A phenylalanine on a loop stands out in this site, which otherwise consists largely of helices bearing hydrophobic side chains and lysines. The target is a polymerase beta nucleotidyltransferase domain-containing protein from Brachyspira hampsonii, possibly just one domain of it, and the binder is a nanobody. All structures and effects on binding described here come from a computer model's assessment of the interface, not from measurement.

Target: MPFIQKQIILKKLEKEGANKITIFGSFVKKEKSVFNDKSDIDILVNFKETKSMFEIMRIKNELEQMLSRKVDLVPENSIKDYMIESIEENKEVLL

Starting nanobody: DVQLQASGGGSVQAGGSLRLSCVASQNISSFIVMGWYRQVPGSQRERVALIAGDDAAYAGSVEGRFTISRDNAKNSIYLQMNNLKPEDSAVYYCRAFDNGFYWGQGTQVTVSS

Computed backbone of the complex, before any changes:
Amino acid sequence: MPFIQKQIILKKLEKEGANKITIFGSFVKKEKSVFNDKSDIDILVNFKETKSMFEIMRIKNELEQMLSRKVDLVPENSIKDYMIESIEENKEVLL
Amino acid sequence: DVQLQASGGGSVQAGGSLRLSCVASQNISSFIVMGWYRQVPGSQRERVALIAGDDAAYAGSVEGRFTISRDNAKNSIYLQMNNLKPEDSAVYYCRAFDNGFYWGQGTQVTVSS
């Protein structure tokens, strides 16, 4: 996974109070620059204090602007059964 | 309120070099990411380089020729531009991201063939 995107995700989510951060899905396999790649980024996150849906959407939108691509920000308490296989196949733990 | 002041633009012949500076009104370590963007009239601003912590990324068109750097003590980021080409001519803007997004005023770079 491209290193600057990991730094952006880590710094942003830590600033928002995250204590667990995992990237999953196809983006984990990427090795190239953020500028020409339009791949979505899937993020599993846990926050020390529960965030409202509006707060999650704000954080997602800010990440999308910093990363210039679509972000799917999934709190741990929102994991659905159909996500489990993707998480298990490809993940990278950041925090 | 965050203020960013970019400087260092100018006119240079192709193959030449310039160094842009961007000074922030606050400690730059508080920003999640900073970077340089450029705009040619009639086009959208395009990302040129980003820096987050000690890591940098570049547009393919400038990779190997431009270097972004950071000096926390001077609250500044820099863009060293080497081997300049006419297509690098643009207004260059610095940008910073924390909980908000901030733009500096532009500095004109003109590269003549």

At the outset, the nanobody's CDR1 rests Ile32 and Val33 against target Ile8 and Met66. CDR2 covers target Phe3, Ile4 and the loop phenylalanine, Phe35, while CDR3 meets target Glu62, Gln65 and Met66. This design is the first running best. Each variant makes substitutions in the running best and is compared with it.

The first variant, I32W with F97V, ranks far lower. Binder Ile32 had nestled among target Ile8, Lys11, Lys12 and Met66, with binder Phe97 also on that methionine. No reliable pose emerges, but enlarging one side chain while shrinking the other may spoil their shared fit.

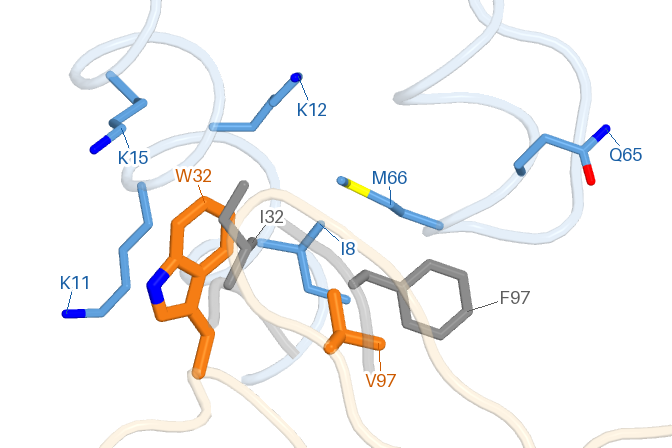
I32W and F97V near target Ile8, Lys12 and Met66, with old side chains gray, new ones orange and target residues blue. Dashes in these pictures mark polar contacts in a single prediction; the text counts only contacts that most of the models share.

Combining L50N, Y58K and D98N is expected to hurt badly. Binder Leu50 had leaned on target Phe35, while the other two positions only grazed the target. The new placement is uncertain, though a polar asparagine is plausibly a poor partner for that ring.

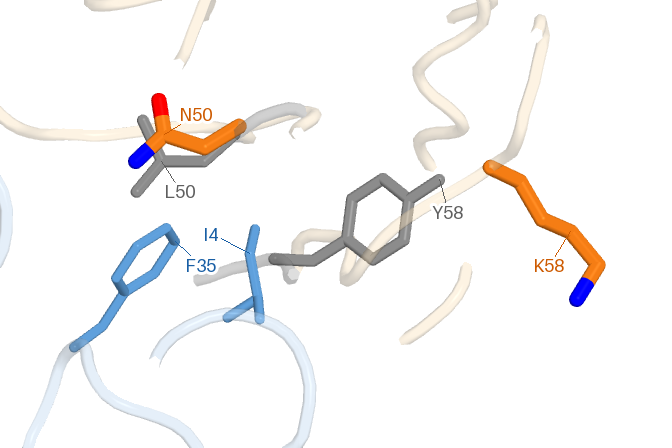
L50N and Y58K, overlaid on the earlier pose, beside target Ile4 and Phe35.

For S30T with I51P, the predicted effect is strongly negative. Binder Ser30 had a backbone hydrogen bond to target Lys15, and binder Ile51 hardly reached target Ile4. The complex is now poorly defined, perhaps because proline distorts the start of CDR2.

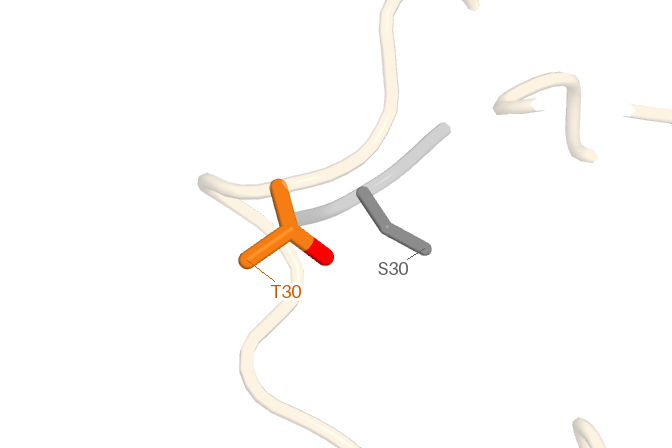
S30T, with no target residue near enough to draw.

A52R with Y58S ranks much lower. The binder's small Ala52 had sat against target Ile4, where arginine may lack room. With no dependable pose and a second substitution present, crowding remains a guess.

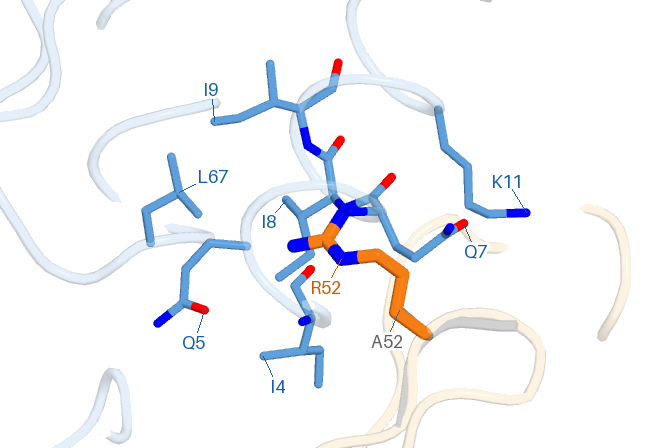
A52R, overlaid on the earlier pose, among target Ile4, Gln7, Ile8 and Lys11.

Together, I32Y, V33P and F101M are expected to hurt. They replace both CDR1 side chains on target Ile8 and Met66, plus the CDR3 ring on target Glu62 and Gln65. Disrupted packing is a plausible cause, although the new contacts cannot be trusted.

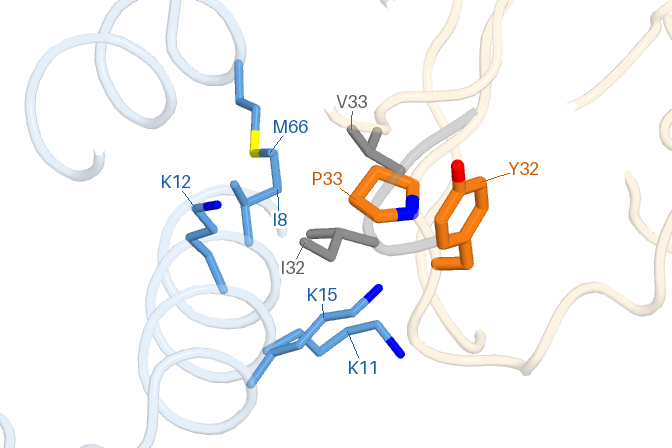
I32Y and V33P, overlaid on the earlier pose, facing target Ile8, Lys12 and Met66.

The variant carrying I51H and Y58P ranks lower. These CDR2 positions skim target Ile4 and Phe35 both before and after. Elsewhere, binder Asp98 gains a salt bridge to target Lys15, but binder Ile32 loses its packing against target Lys11, suggesting that peripheral substitutions can shift central contacts.

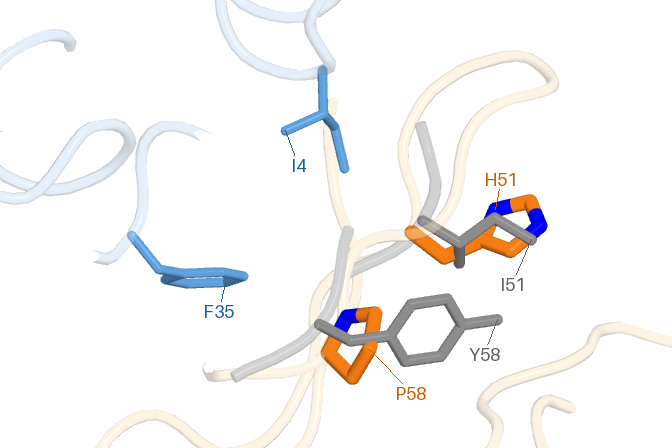
I51H and Y58P beside target Ile4 and Phe35.

The predicted effect of L50T, A57K and F101Y is sharply negative. All three binder positions had packed against the target, on Phe35, on Ile4, and on Glu62 and Gln65, respectively. No credible pose remains, and the added polarity may suit those contacts poorly.

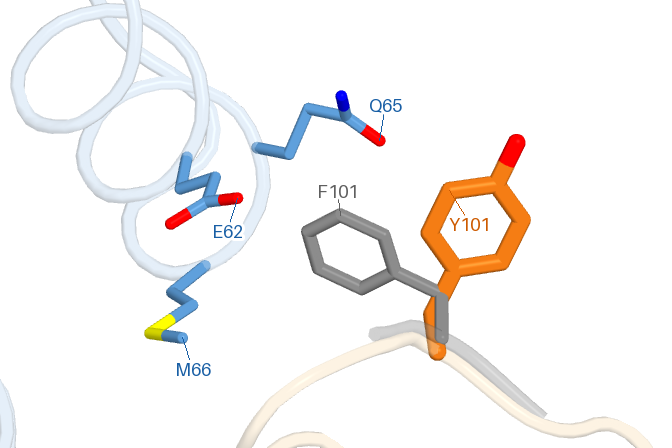
F101Y, overlaid on the earlier pose, near target Glu62, Gln65 and Met66.

S29A with S30G leaves the ranking essentially unchanged. Binder position 30 loses its backbone hydrogen bond to target Lys15, while binder Asp98 forms a salt bridge with that lysine, possibly compensating. The new Ala29 merely brushes target Lys11.

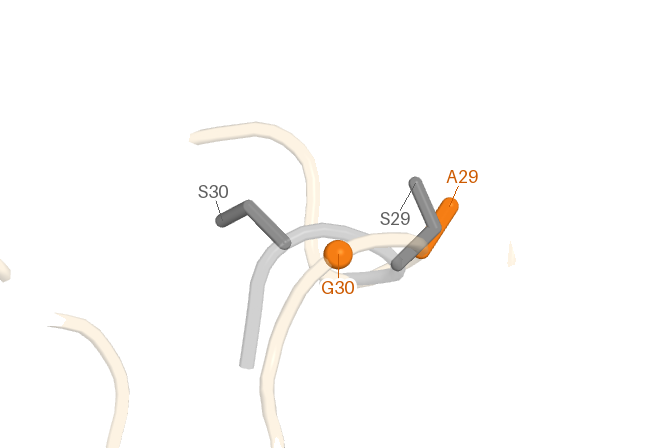
S29A and S30G, with no target residue close enough to show.

Pairing S30T with I32K is expected to hurt severely. The nanobody no longer has a well-defined placement. Lysine would bring a positive charge to where binder Ile32 lay against target Lys11 and Lys12, so repulsion and lost hydrophobic packing are both plausible.

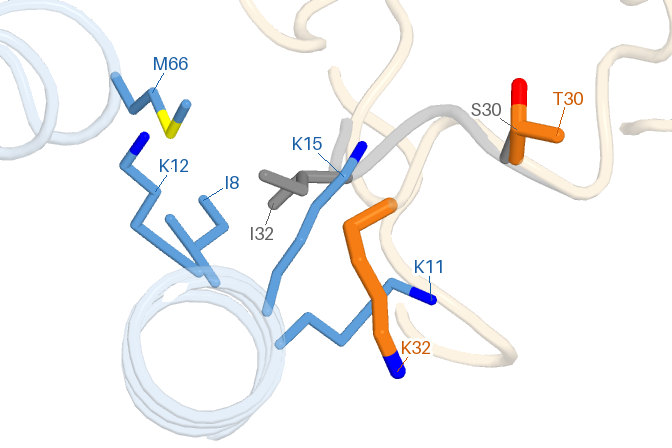
I32K and S30T, overlaid on the earlier pose, near target Lys11, Lys12 and Lys15.

With S29A, A52P and Y58S, the design ranks far lower. Its pose is too uncertain to interpret. S29A was tolerated earlier, so suspicion falls on CDR2, where proline replaces the alanine on target Ile4 and serine replaces a large aromatic residue.

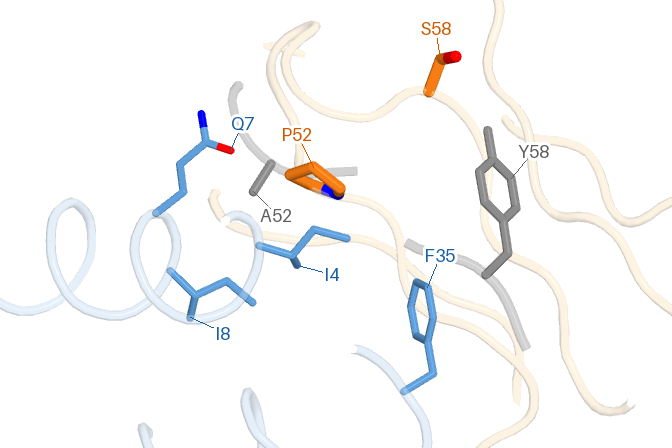
A52P and Y58S with target Ile4, Gln7, Ile8 and Phe35.

For S29E with Y58F, the predicted effect is neutral. Binder Glu29 only just reaches target Lys11, and binder Phe58 skims target Phe35 as tyrosine did, so the hydroxyl seems dispensable. The starting design is still the running best.

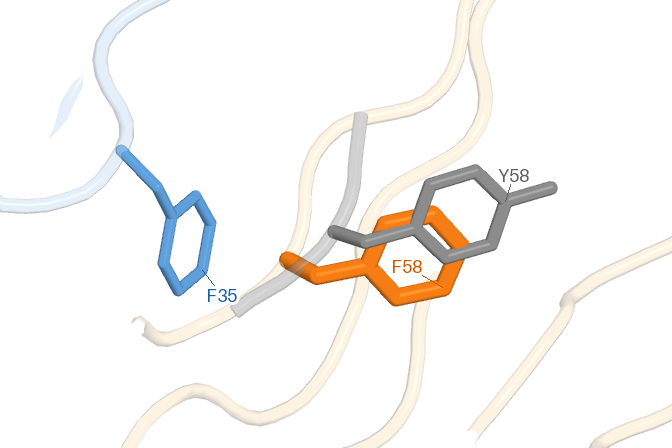
Y58F beside target Phe35.

With A52S, G53D and D55A, the design ranks higher and becomes the running best. Binder Gly53 had no steady contact, whereas Asp53 hydrogen-bonds to target Gln7 and forms a salt bridge with target Lys11. Binder Ser52 adds target Gln7 to its contact with Ile4, and binder position 55 moves from target Phe3 to Ile4.

Elsewhere, binder Phe31 gains a backbone hydrogen bond to target Lys11, and at target Lys15 a salt bridge from binder Asp98 replaces the bond from binder Ser30. Binder Arg70 ends up near the like charge of target Lys11. The aspartate's pairing is an appealing explanation for the gain, but no variant isolates it.

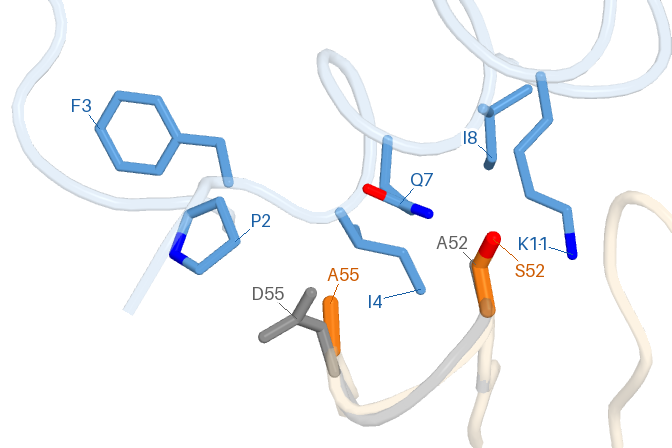
A52S and D55A near target Phe3, Ile4, Gln7 and Lys11.

Adding A56T and D98L is expected to help, and both are carried forward. Binder Thr56 grazes target Ile4 as alanine did. In CDR3, Leu98 gives up a salt bridge and a backbone hydrogen bond to target Lys15, while binder Ser29 gains a backbone hydrogen bond to target Lys11. These contacts do not readily explain the improvement.

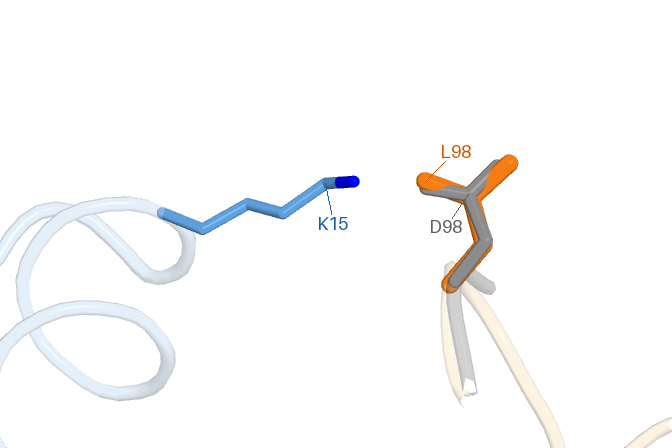
D98L beside target Lys15.

The predicted effect of S29D with S30D is positive, making this the running best. Binder Asp29 keeps the backbone hydrogen bond to target Lys11, and binder Asp30 lightly touches target Lys11 as well as Lys15. No new salt bridge appears, so the benefit may come from general attraction between an acidic CDR1 and these lysines.

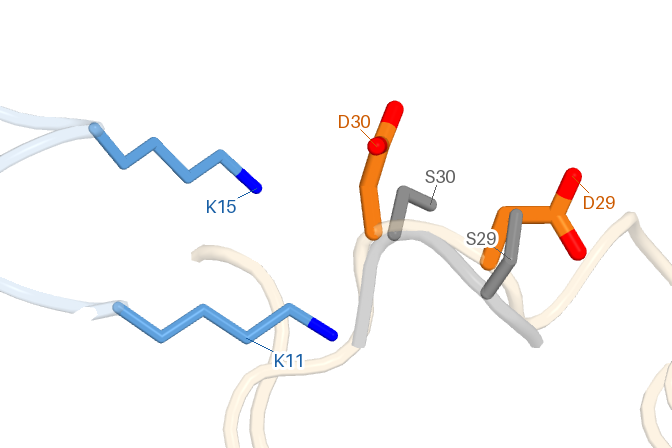
S29D and S30D near target Lys11 and Lys15.

D29S with V33K ranks far lower and yields no trustworthy pose. Serine at binder position 29 previously made the same backbone bond as aspartate. The likelier culprit is therefore lysine, which puts a charge where binder Val33 covered target Ile8 and Met66.

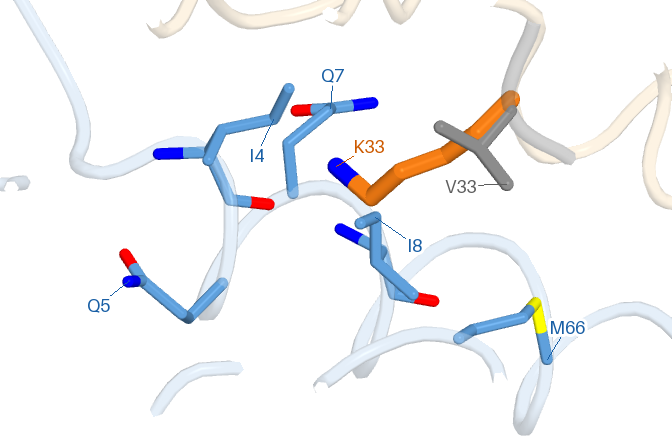
V33K, overlaid on the earlier pose, among target Ile4, Ile8 and Met66.

The combination L50I, D53Q and Y58V is expected to hurt greatly. Binder Ile50 retains target Ile4 and Phe35, but binder Val58 loses its faint contact. Binder Gln53 still lies against target Gln7 and Lys11, without the hydrogen bond or salt bridge. Binder Ser52 and Ala57 also lose packing on target Gln7 and Ile4, respectively, although binder Ala55 picks up target Phe3. The missing polar bonds probably contribute to the drop.

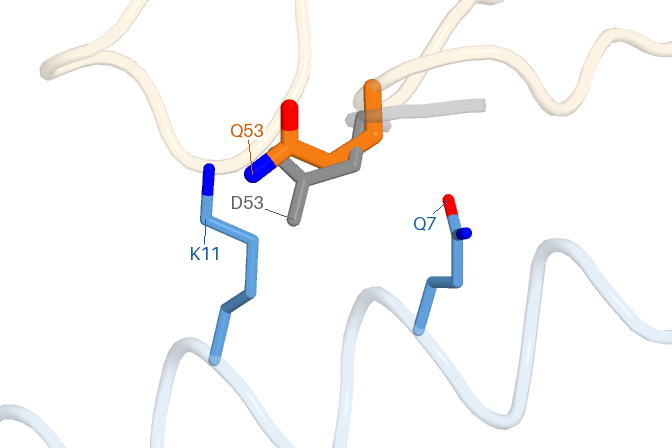
D53Q facing target Gln7 and Lys11.

For D29E with A55E, the predicted effect is negative. Binder Glu29 preserves the backbone bond to target Lys11, and binder Glu55 reaches target Phe3 in addition to Ile4 and Gln7. A carboxylate may be unwelcome on this largely hydrophobic patch, consistent with the earlier gain that included D55A.

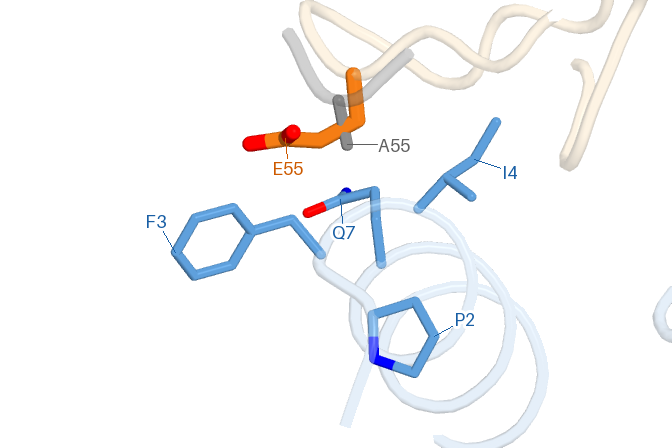
A55E beside target Pro2, Phe3, Ile4 and Gln7.

I32L with F101W ranks lower. Binder Leu32 keeps target Lys11, Lys12 and Met66 but loses Ile8, while binder Trp101 trades packing on target Gln65 and Met66 for a hydrogen bond to the Gln65 backbone. Among other shifts, binder Asp29 loses its bond to target Lys11. Side-chain shape seems to matter even when hydrophobic character is kept.

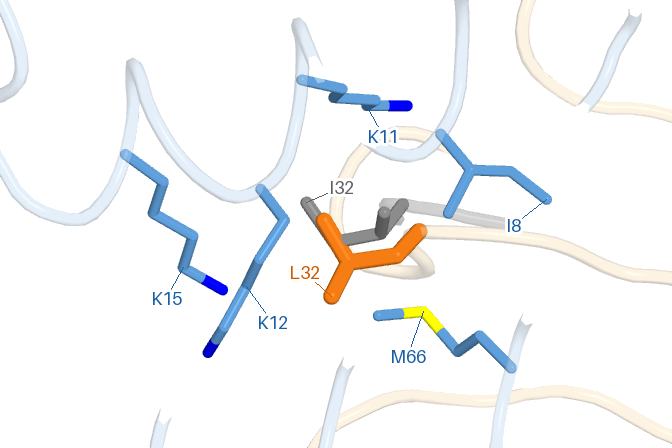
I32L among target Ile8, Lys11, Lys12 and Met66.

The best design overall carries S29D, S30D, A52S, G53D, D55A, A56T and D98L. It ranks far higher than the start, and its interface is predicted with confidence.

Final nanobody: DVQLQASGGGSVQAGGSLRLSCVASQNIDDFIVMGWYRQVPGSQRERVALISDDATAYAGSVEGRFTISRDNAKNSIYLQMNNLKPEDSAVYYCRAFLNGFYWGQGTQVTVSS

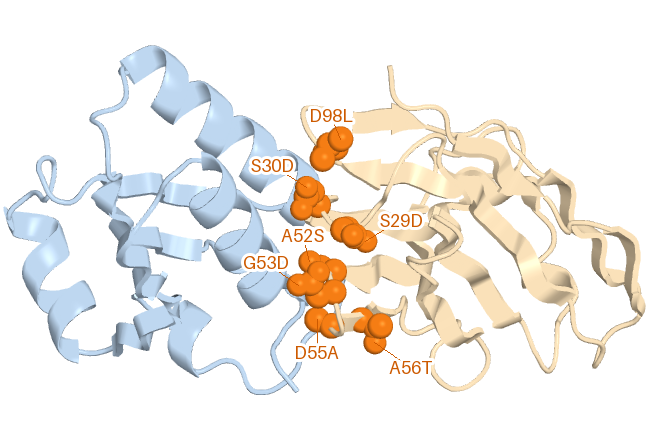
The whole final complex, with the target pale blue, the binder pale orange and side chains that differ from the start as orange spheres.

The predictions favor a binder that preserves its hydrophobic contacts: Ile32 and Val33 on target Ile8 and Met66, Phe97 and Phe101 around that same methionine, and Leu50, Ala57 and Ala59 on target Phe35, supported by framework Arg47. Near target Ile4 and Gln7, they prefer small, uncharged binder residues such as Ser52 and Ala55.

Negative charge is favored where it faces the target's lysines, with binder Asp53 linking target Gln7 and Lys11, and binder Asp29 and Asp30 near Lys11. A salt bridge from binder position 98 appears unnecessary. Because the substitutions came in groups, individual verdicts are tentative, but the predictions argue against lysine or extra bulk in the hydrophobic contacts, proline in CDR1 or CDR2, an acid at binder position 55, and loss of the aromatic ring at binder position 58.